# Designing a minibinder against a putative pyridoxamine 5'-phosphate oxidase domain

The target was a protein from Actinomycetes annotated as containing a putative pyridoxamine 5'-phosphate oxidase domain. The site combined exposed strands with neighbouring loops and an extended stretch rich in proline and arginine. All structures and binding effects described here came from computational prediction, not from experiments.

Target sequence: MADPLVSEALKKAAVAWVSVDGGPALALWCMPIDDALYIVSGRGEQDAPGLAYAEEARVSLRGDHGGRIVTWPAEVTRVDPRSEEWTTVAPQLAAKRLNAPGTATALVERWAAECSVNRLVPAGDPEEPGDASEAAPPRESPAARPAKRPFRLHRVRGARR

Starting binder, 79 residues: HYSEAFKENTKDFVEDVLYTIAAYLKGQDSLEFPIVYNGINITFAAKKEGDGIEIEISSEDEEILDYIKENIENNDVLQ

The two are predicted to dock like this:
Amino acid sequence: MADPLVSEALKKAAVAWVSVDGGPALALWCMPIDDALYIVSGRGEQDAPGLAYAEEARVSLRGDHGGRIVTWPAEVTRVDPRSEEWTTVAPQLAAKRLNAPGTATALVERWAAECSVNRLVPAGDPEEPGDASEAAPPRESPAARPAKRPFRLHRVRGARR
Amino acid sequence: HYSEAFKENTKDFVEDVLYTIAAYLKGQDSLEFPIVYNGINITFAAKKEGDGIEIEISSEDEEILDYIKENIENNDVLQ
């Protein structure tokens, strides 16, 4: 059975932060189906280096309690485009992939030919608070002063260069 | 001019991203990451500044940048 914290985080998961082989966490859109998380990646979709044929990953999701991160170990498998699982899952993923050209059927056919769909299943208990800092976070930019308090947005810029 | 479904999904997307940025900045001074959101390439760059956070976004899609900025500015999730 999945830990309640992981189960709650999965209900609303729209973006997962996935670390493969100890690499930096990749921000990937995802869809929870049943007790698993599904991610499509490849040509015309998001890049997920290392995920397609991975057997394991570390997954971080937004938790429901005040923005805490829930990080859990995952068993990763690639969904075979010829499998019954594909016929069940791929149409659901296609329906959530907004802004795609063409029909959902055409999208699923392209995914079968040019992309990977991975299933990520909880493989253990979520990490304890405080231990999540050992996860490989997103790439850090040049150093800035540490914040001492809850933050708030100061400004947002659209960058072009 | 995005559909209503796209606008609603983008609000949830921004909220998830902002929460996660806040959490990672507890353990590091800055972060930068790309994401492909519904086929649109977006890069977020965030850093601690004073007692707050400065977030910069970039994308080839100018309309999405304006919409994301509006969602961030009108969102009280971070405080």

The binder's first helix and first strand lay over the target's V15, W17 and A27, while its third strand ran beside the target's V156 and R157. Each round mutated the current lead, initially this starting design, and was judged against it.

## Round 1: Y24F + Q28R

The binder's Y24, in the first helix, rested on the target's W17, and Q28, in the following loop, grazed the target's P138. Predicted binding was essentially unchanged, and neither mutation was kept. In a slightly shifted pose, F24 met the target's W17 and A135, and R28 lay against its P137. The tyrosine hydroxyl seemed dispensable for covering the tryptophan.

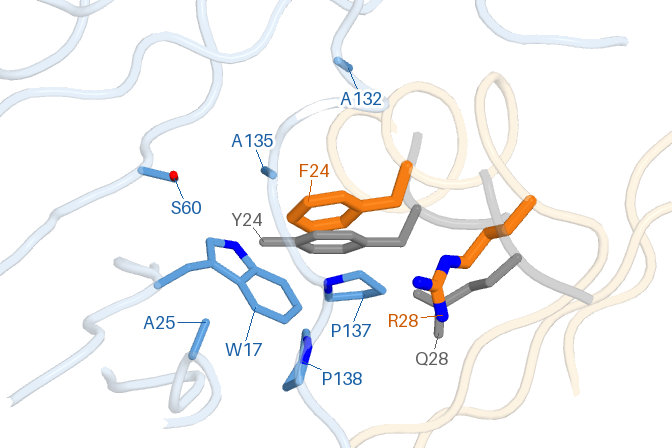
Y24F and Q28R near the target's W17, A135, P137 and P138, with old side chains gray, new ones orange and target residues blue. Here and below, any dashes link polar atoms that lie close in one sampled model; the text follows the consensus of the predictions, so the two can differ.

## Round 2: I55N + S59N

I55, in the binder's third strand, lightly touched the target's L153, V156 and R157; the loop residue S59 had no consistent partner. The pair was predicted to impair binding severely and was dropped. No reliable complex emerged. A polar amide in place of isoleucine may have destabilised the strand, although S59N could also have contributed.

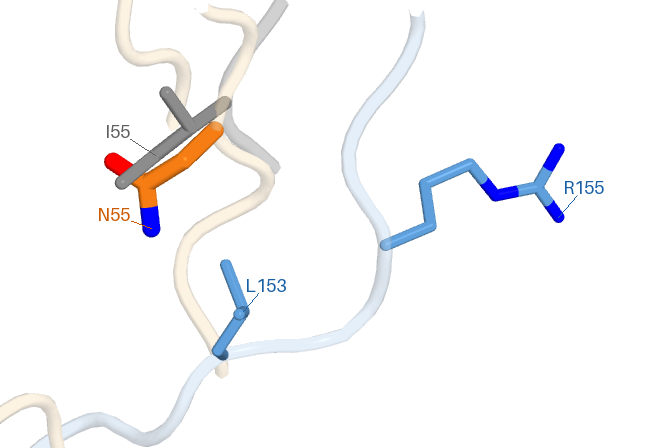
I55N beside the target's L153 and R155, with the variant superimposed on the earlier pose.

## Round 3: F33Y + L78Y

The binder's F33, in the first strand, covered the target's W17 and A27, while L78, near the C-terminus, made no lasting contact. These mutations were predicted to impair binding, so the lead stood. The binder moved somewhat, with Y33 retaining both partners and Y78 brushing the target's V156. A hydroxyl may be unwelcome on that nonpolar patch, but the contacts did not explain the loss.

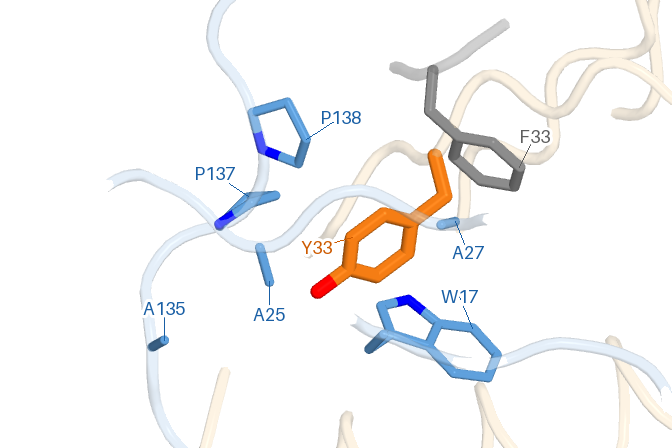
F33Y among the target's W17, A27, P137 and P138.

## Round 4: I35V + D51N

I35, also in the binder's first strand, sat against the target's V15 and A27; D51, in a loop, had no regular partner. Weaker binding was predicted, and the variant was set aside. V35 lost the target's V15 and scarcely reached A27, while N51 skimmed the target's R157 and A159. Valine, one carbon smaller, probably underfilled the space, though its effect was not isolated.

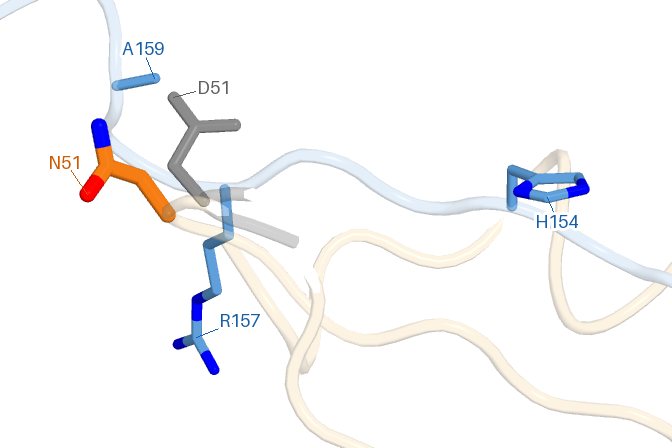
D51N near the target's H154, R157 and A159.

## Round 5: Y19E + E54L

The binder's Y19, in the first helix, leaned on the target's R62 and G66, and E54, in the third strand, formed a salt bridge with the target's R157. Together the mutations left predicted binding about level and were not retained. E19 made a salt bridge with the target's R62 but lost G66, while L54 only grazed the target's L153 and H154. Gains and losses may have cancelled.

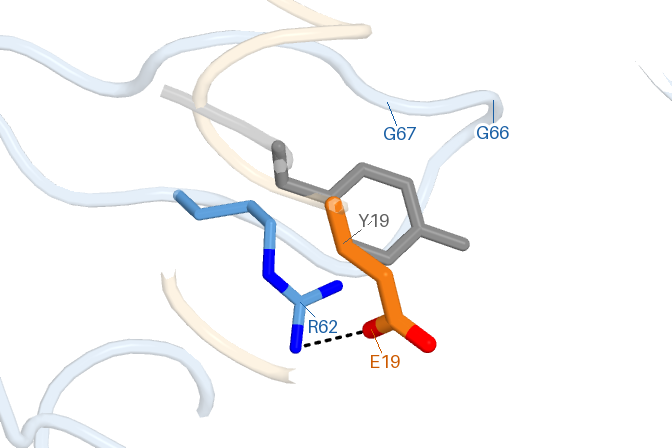
Y19E beside the target's R62, G66 and G67.

## Round 6: K47R

K47, in the binder's second strand, had no persistent contact with the target. The swap made no real difference to predicted binding, and lysine stayed. Arginine found no steady partner either, consistent with a charge-preserving change outside the interface.

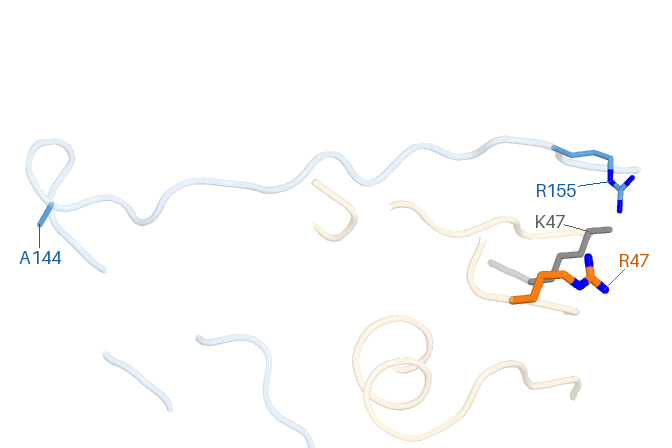
K47R with the target's A144 and R155.

## Round 7: Q28H

The binder's loop residue Q28 touched the target's P138 only lightly. Histidine was predicted neither to improve nor to impair binding and was not adopted. H28 brushed the target's S133, and as the binder shifted, its Y24 left the target's W17. Together with round 1, this suggested a tolerant position at the rim.

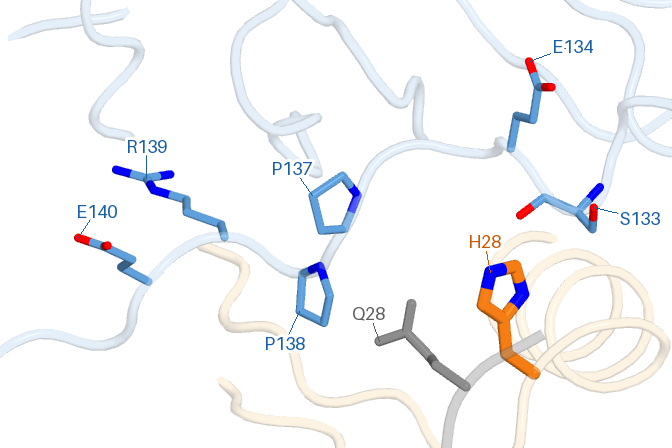
Q28H near the target's S133, P137 and P138.

## Round 8: I35Q

Here the binder's I35, in contact with the target's V15 and A27, was changed alone. Glutamine was predicted to impair binding drastically and was rejected. The complex could not be modelled with confidence. An amide on this nonpolar patch would probably give up water without finding hydrogen-bond partners, and glutamine also lacks the branching that suits isoleucine to a strand.

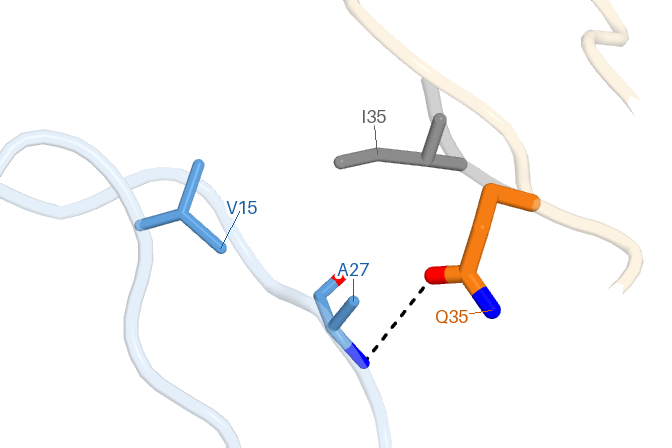
I35Q with the target's V15 and A27.

## Round 9: Y19M

The binder's Y19 lay along the target's R62 and G66. With methionine, predicted binding held steady, and the lead did not change. M19 kept both partners in a slightly altered pose. A flexible nonpolar chain could apparently cover the arginine about as well as an aromatic ring.

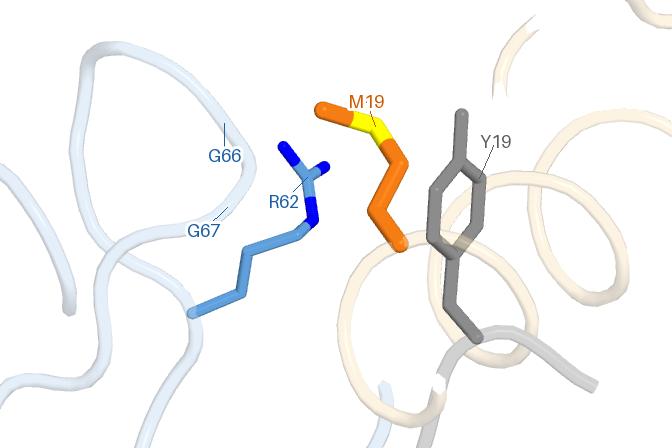
Y19M against the target's R62, G66 and G67.

## Round 10: I35V + K48E

This round shortened the binder's I35, which met the target's V15 and A27, and reversed the charge of K48, a second-strand residue without a stable target partner. A large loss of binding was predicted, and both mutations were discarded. No dependable pose was found. Valine may again have fitted poorly, and the steeper fall than in round 4 suggested that the accompanying mutation mattered too.

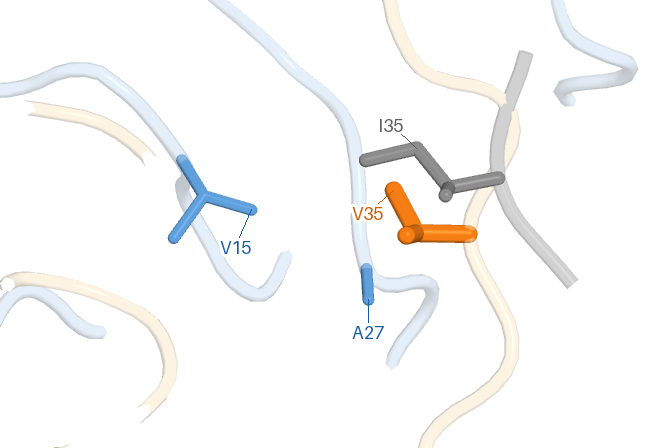
I35V with the target's V15 and A27.

## Round 11: E32H + F33Y

In the binder's first strand, E32 hydrogen-bonded to the target's S141 and F33 rested on the target's W17 and A27. The combination was predicted to impair binding greatly and went no further. Its placement on the target was too uncertain to interpret. Both variants containing Y33 had lost ground, casting suspicion on the hydroxyl, though each carried a second mutation.

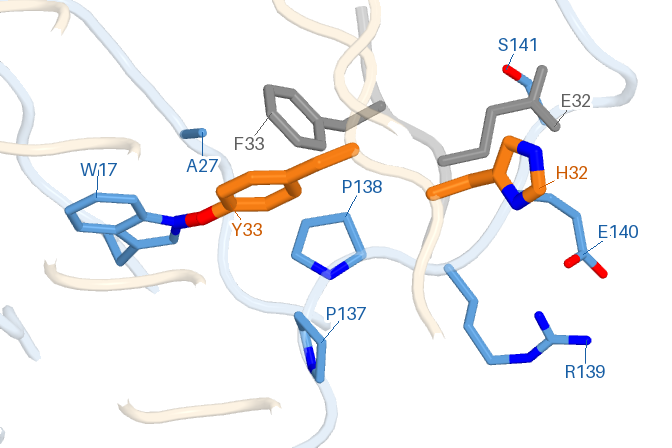
E32H and F33Y near the target's W17, A27, E140 and S141.

## Round 12: E32K + E54H

Two binder glutamates were replaced: E32, hydrogen-bonded to the target's S141, and E54, paired with the target's R157. Binding was predicted to remain much the same, so neither change was taken up. K32 formed a salt bridge with the target's E140, while H54 met the target's H154 and hydrogen-bonded to its L153 backbone. The binder's D16 lost its salt bridge to the target's R62 as the pose moved, perhaps offsetting those gains.

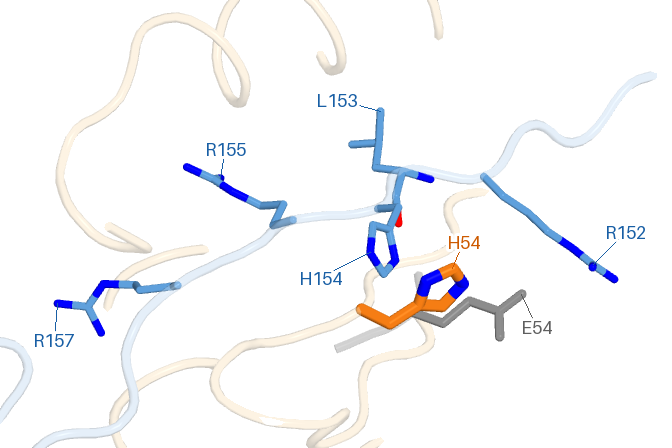
E54H beside the target's L153, H154 and R157.

## Round 13: E54L + D61N

The binder's E54 made its salt bridge with the target's R157, whereas D61, in the loop after the third strand, had no steady partner. This pair was predicted to improve binding and became the current lead.

L54 only brushed the target's L153, and N61 remained without a partner. However, the binder shifted, its I53 forming a backbone hydrogen bond with the target's L153 and its D16 settling against the target's V15 and R62. Better strand pairing may explain the gain. Since E54L had brought no benefit alongside Y19E, it could not take the credit alone.

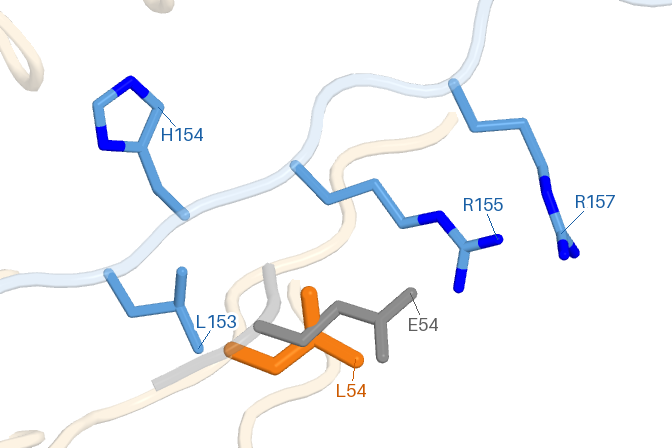
E54L near the target's L153, H154, R155 and R157.

## Round 14: G39E

G39, in the loop after the binder's first strand, made slight contact with the target's R97. Glutamate was predicted to impair binding, and glycine was retained. E39 gained a salt bridge with the target's R97 but also approached the target's negatively charged E45. The binder's F6 and N38 no longer lay against the target's L98, and its I53 lost the backbone bond to the target's L153. Repulsion and reduced loop flexibility probably outweighed the new ion pair.

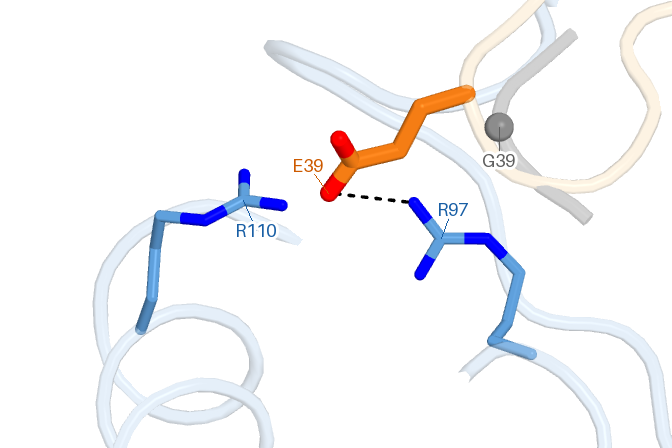
G39E with the target's R97 and R110.

## Round 15: N38Q

The binder's N38, in the same loop, rested on the target's L98 and hydrogen-bonded to its backbone. Lengthening it to glutamine was predicted to improve binding, and the mutation joined the current lead. Q38 stayed against the target's L98 and hydrogen-bonded to the backbone of K96, L98 and N99, while the binder's A5 also reached the target's L98. The extra methylene probably let the amide reach further along this loop's exposed backbone.

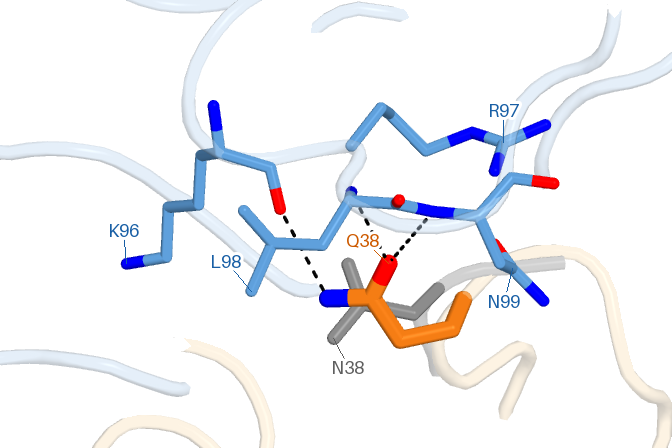
N38Q beside the target's K96, R97, L98 and N99.

## Round 16: K26F + I57F

K26, ending the binder's first helix, hydrogen-bonded to the backbone of the target's G67, and I57, in the third strand, met the target's F151. The two phenylalanines were predicted to impair binding and were not kept. The binder adopted a different pose, with F26 against the target's W29, E45, Q46 and R97, and F57 lacking a steady partner. The lost hydrogen bond or the added bulk may have disfavoured the earlier arrangement.

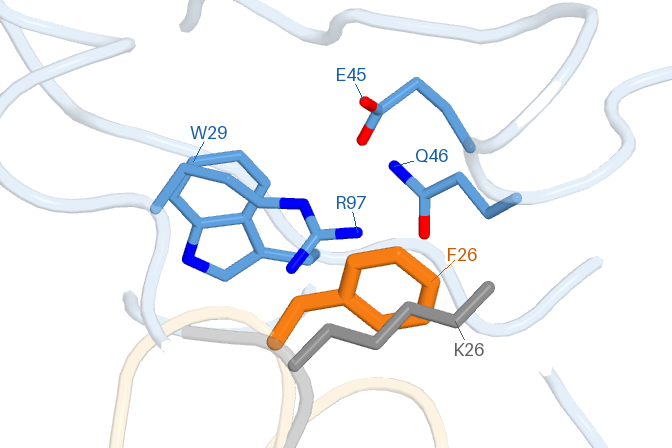
K26F near the target's W29, E45, Q46 and R97, with the earlier binder superimposed on the new pose.

## Round 17: I35V + L78H

The binder's I35 contacted the target's V15 and A27, and in the current lead L78 lay against the target's L153 and V156. Predicted binding fell sharply, and the lead was left as it was. No trustworthy pose was obtained. Weakening two separate hydrophobic contacts at once was a plausible cause.

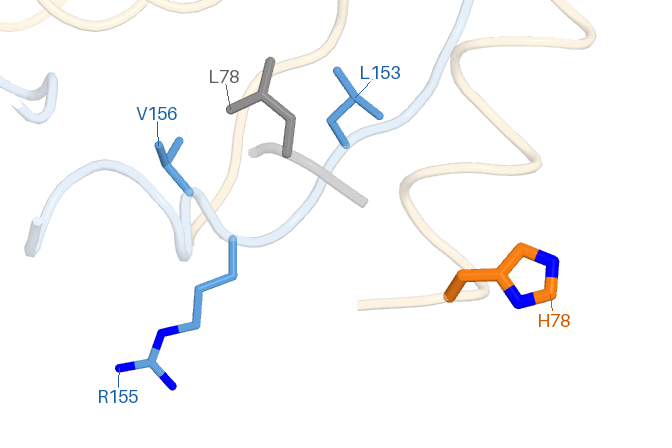
L78H near the target's L153, R155 and V156, with the variant superimposed on the earlier pose.

## The final design

The best design came from round 15 and carried N38Q + E54L + D61N. It was predicted to bind far better than the starting design, with a confidently modelled interface.

Final sequence: HYSEAFKENTKDFVEDVLYTIAAYLKGQDSLEFPIVYQGINITFAAKKEGDGILIEISSENEEILDYIKENIENNDVLQ

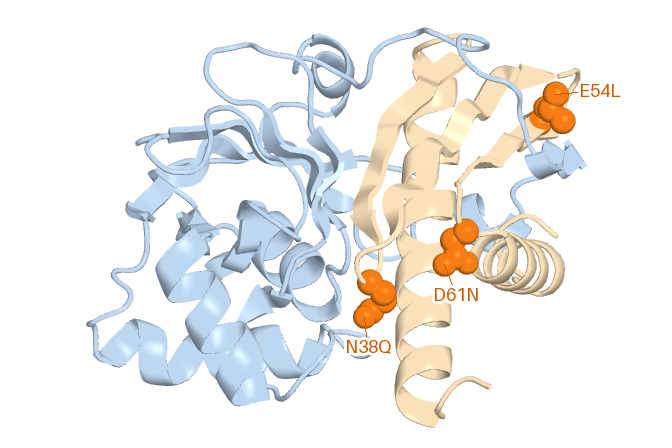
The whole final complex, with the target pale blue, the binder pale orange and the side chains that differ from the start as orange spheres.

## What this target wants from a binder

The predictions favoured nonpolar coverage of the target's V15, W17 and A27, supplied by the binder's F13, T20, Y24, F33 and I35. Isoleucine was preferred at position 35: glutamine alone was very damaging, and every valine variant lost ground, although always with another mutation. Phenylalanine looked safer than tyrosine at 33, with the same caveat.

At the target's K96–N99 loop, the predictions favoured glutamine at binder position 38, whose longer reach suited backbone hydrogen bonding. Glycine was preferred to glutamate at 39, despite the salt bridge on offer.

Along the target's F151, L153 and V156, the favoured design placed hydrophobic I55, I57, I72 and L78; variants that made 55 or 78 polar, or 57 aromatic, fared worse as paired mutations. L54, finally resting on the target's R152, was favoured together with N61. Around these patches, the binder's E15 and D16 paired with the target's R62, its E62 and D66 with the target's R149, and its K26 bonded to the target's G67 backbone.

Binder positions 19, 28 and 47 tolerated the changes tried. Overall, the predictions favoured keeping the nonpolar contacts filled and reaching exposed target backbone, and gave little reason to add a salt bridge for its own sake.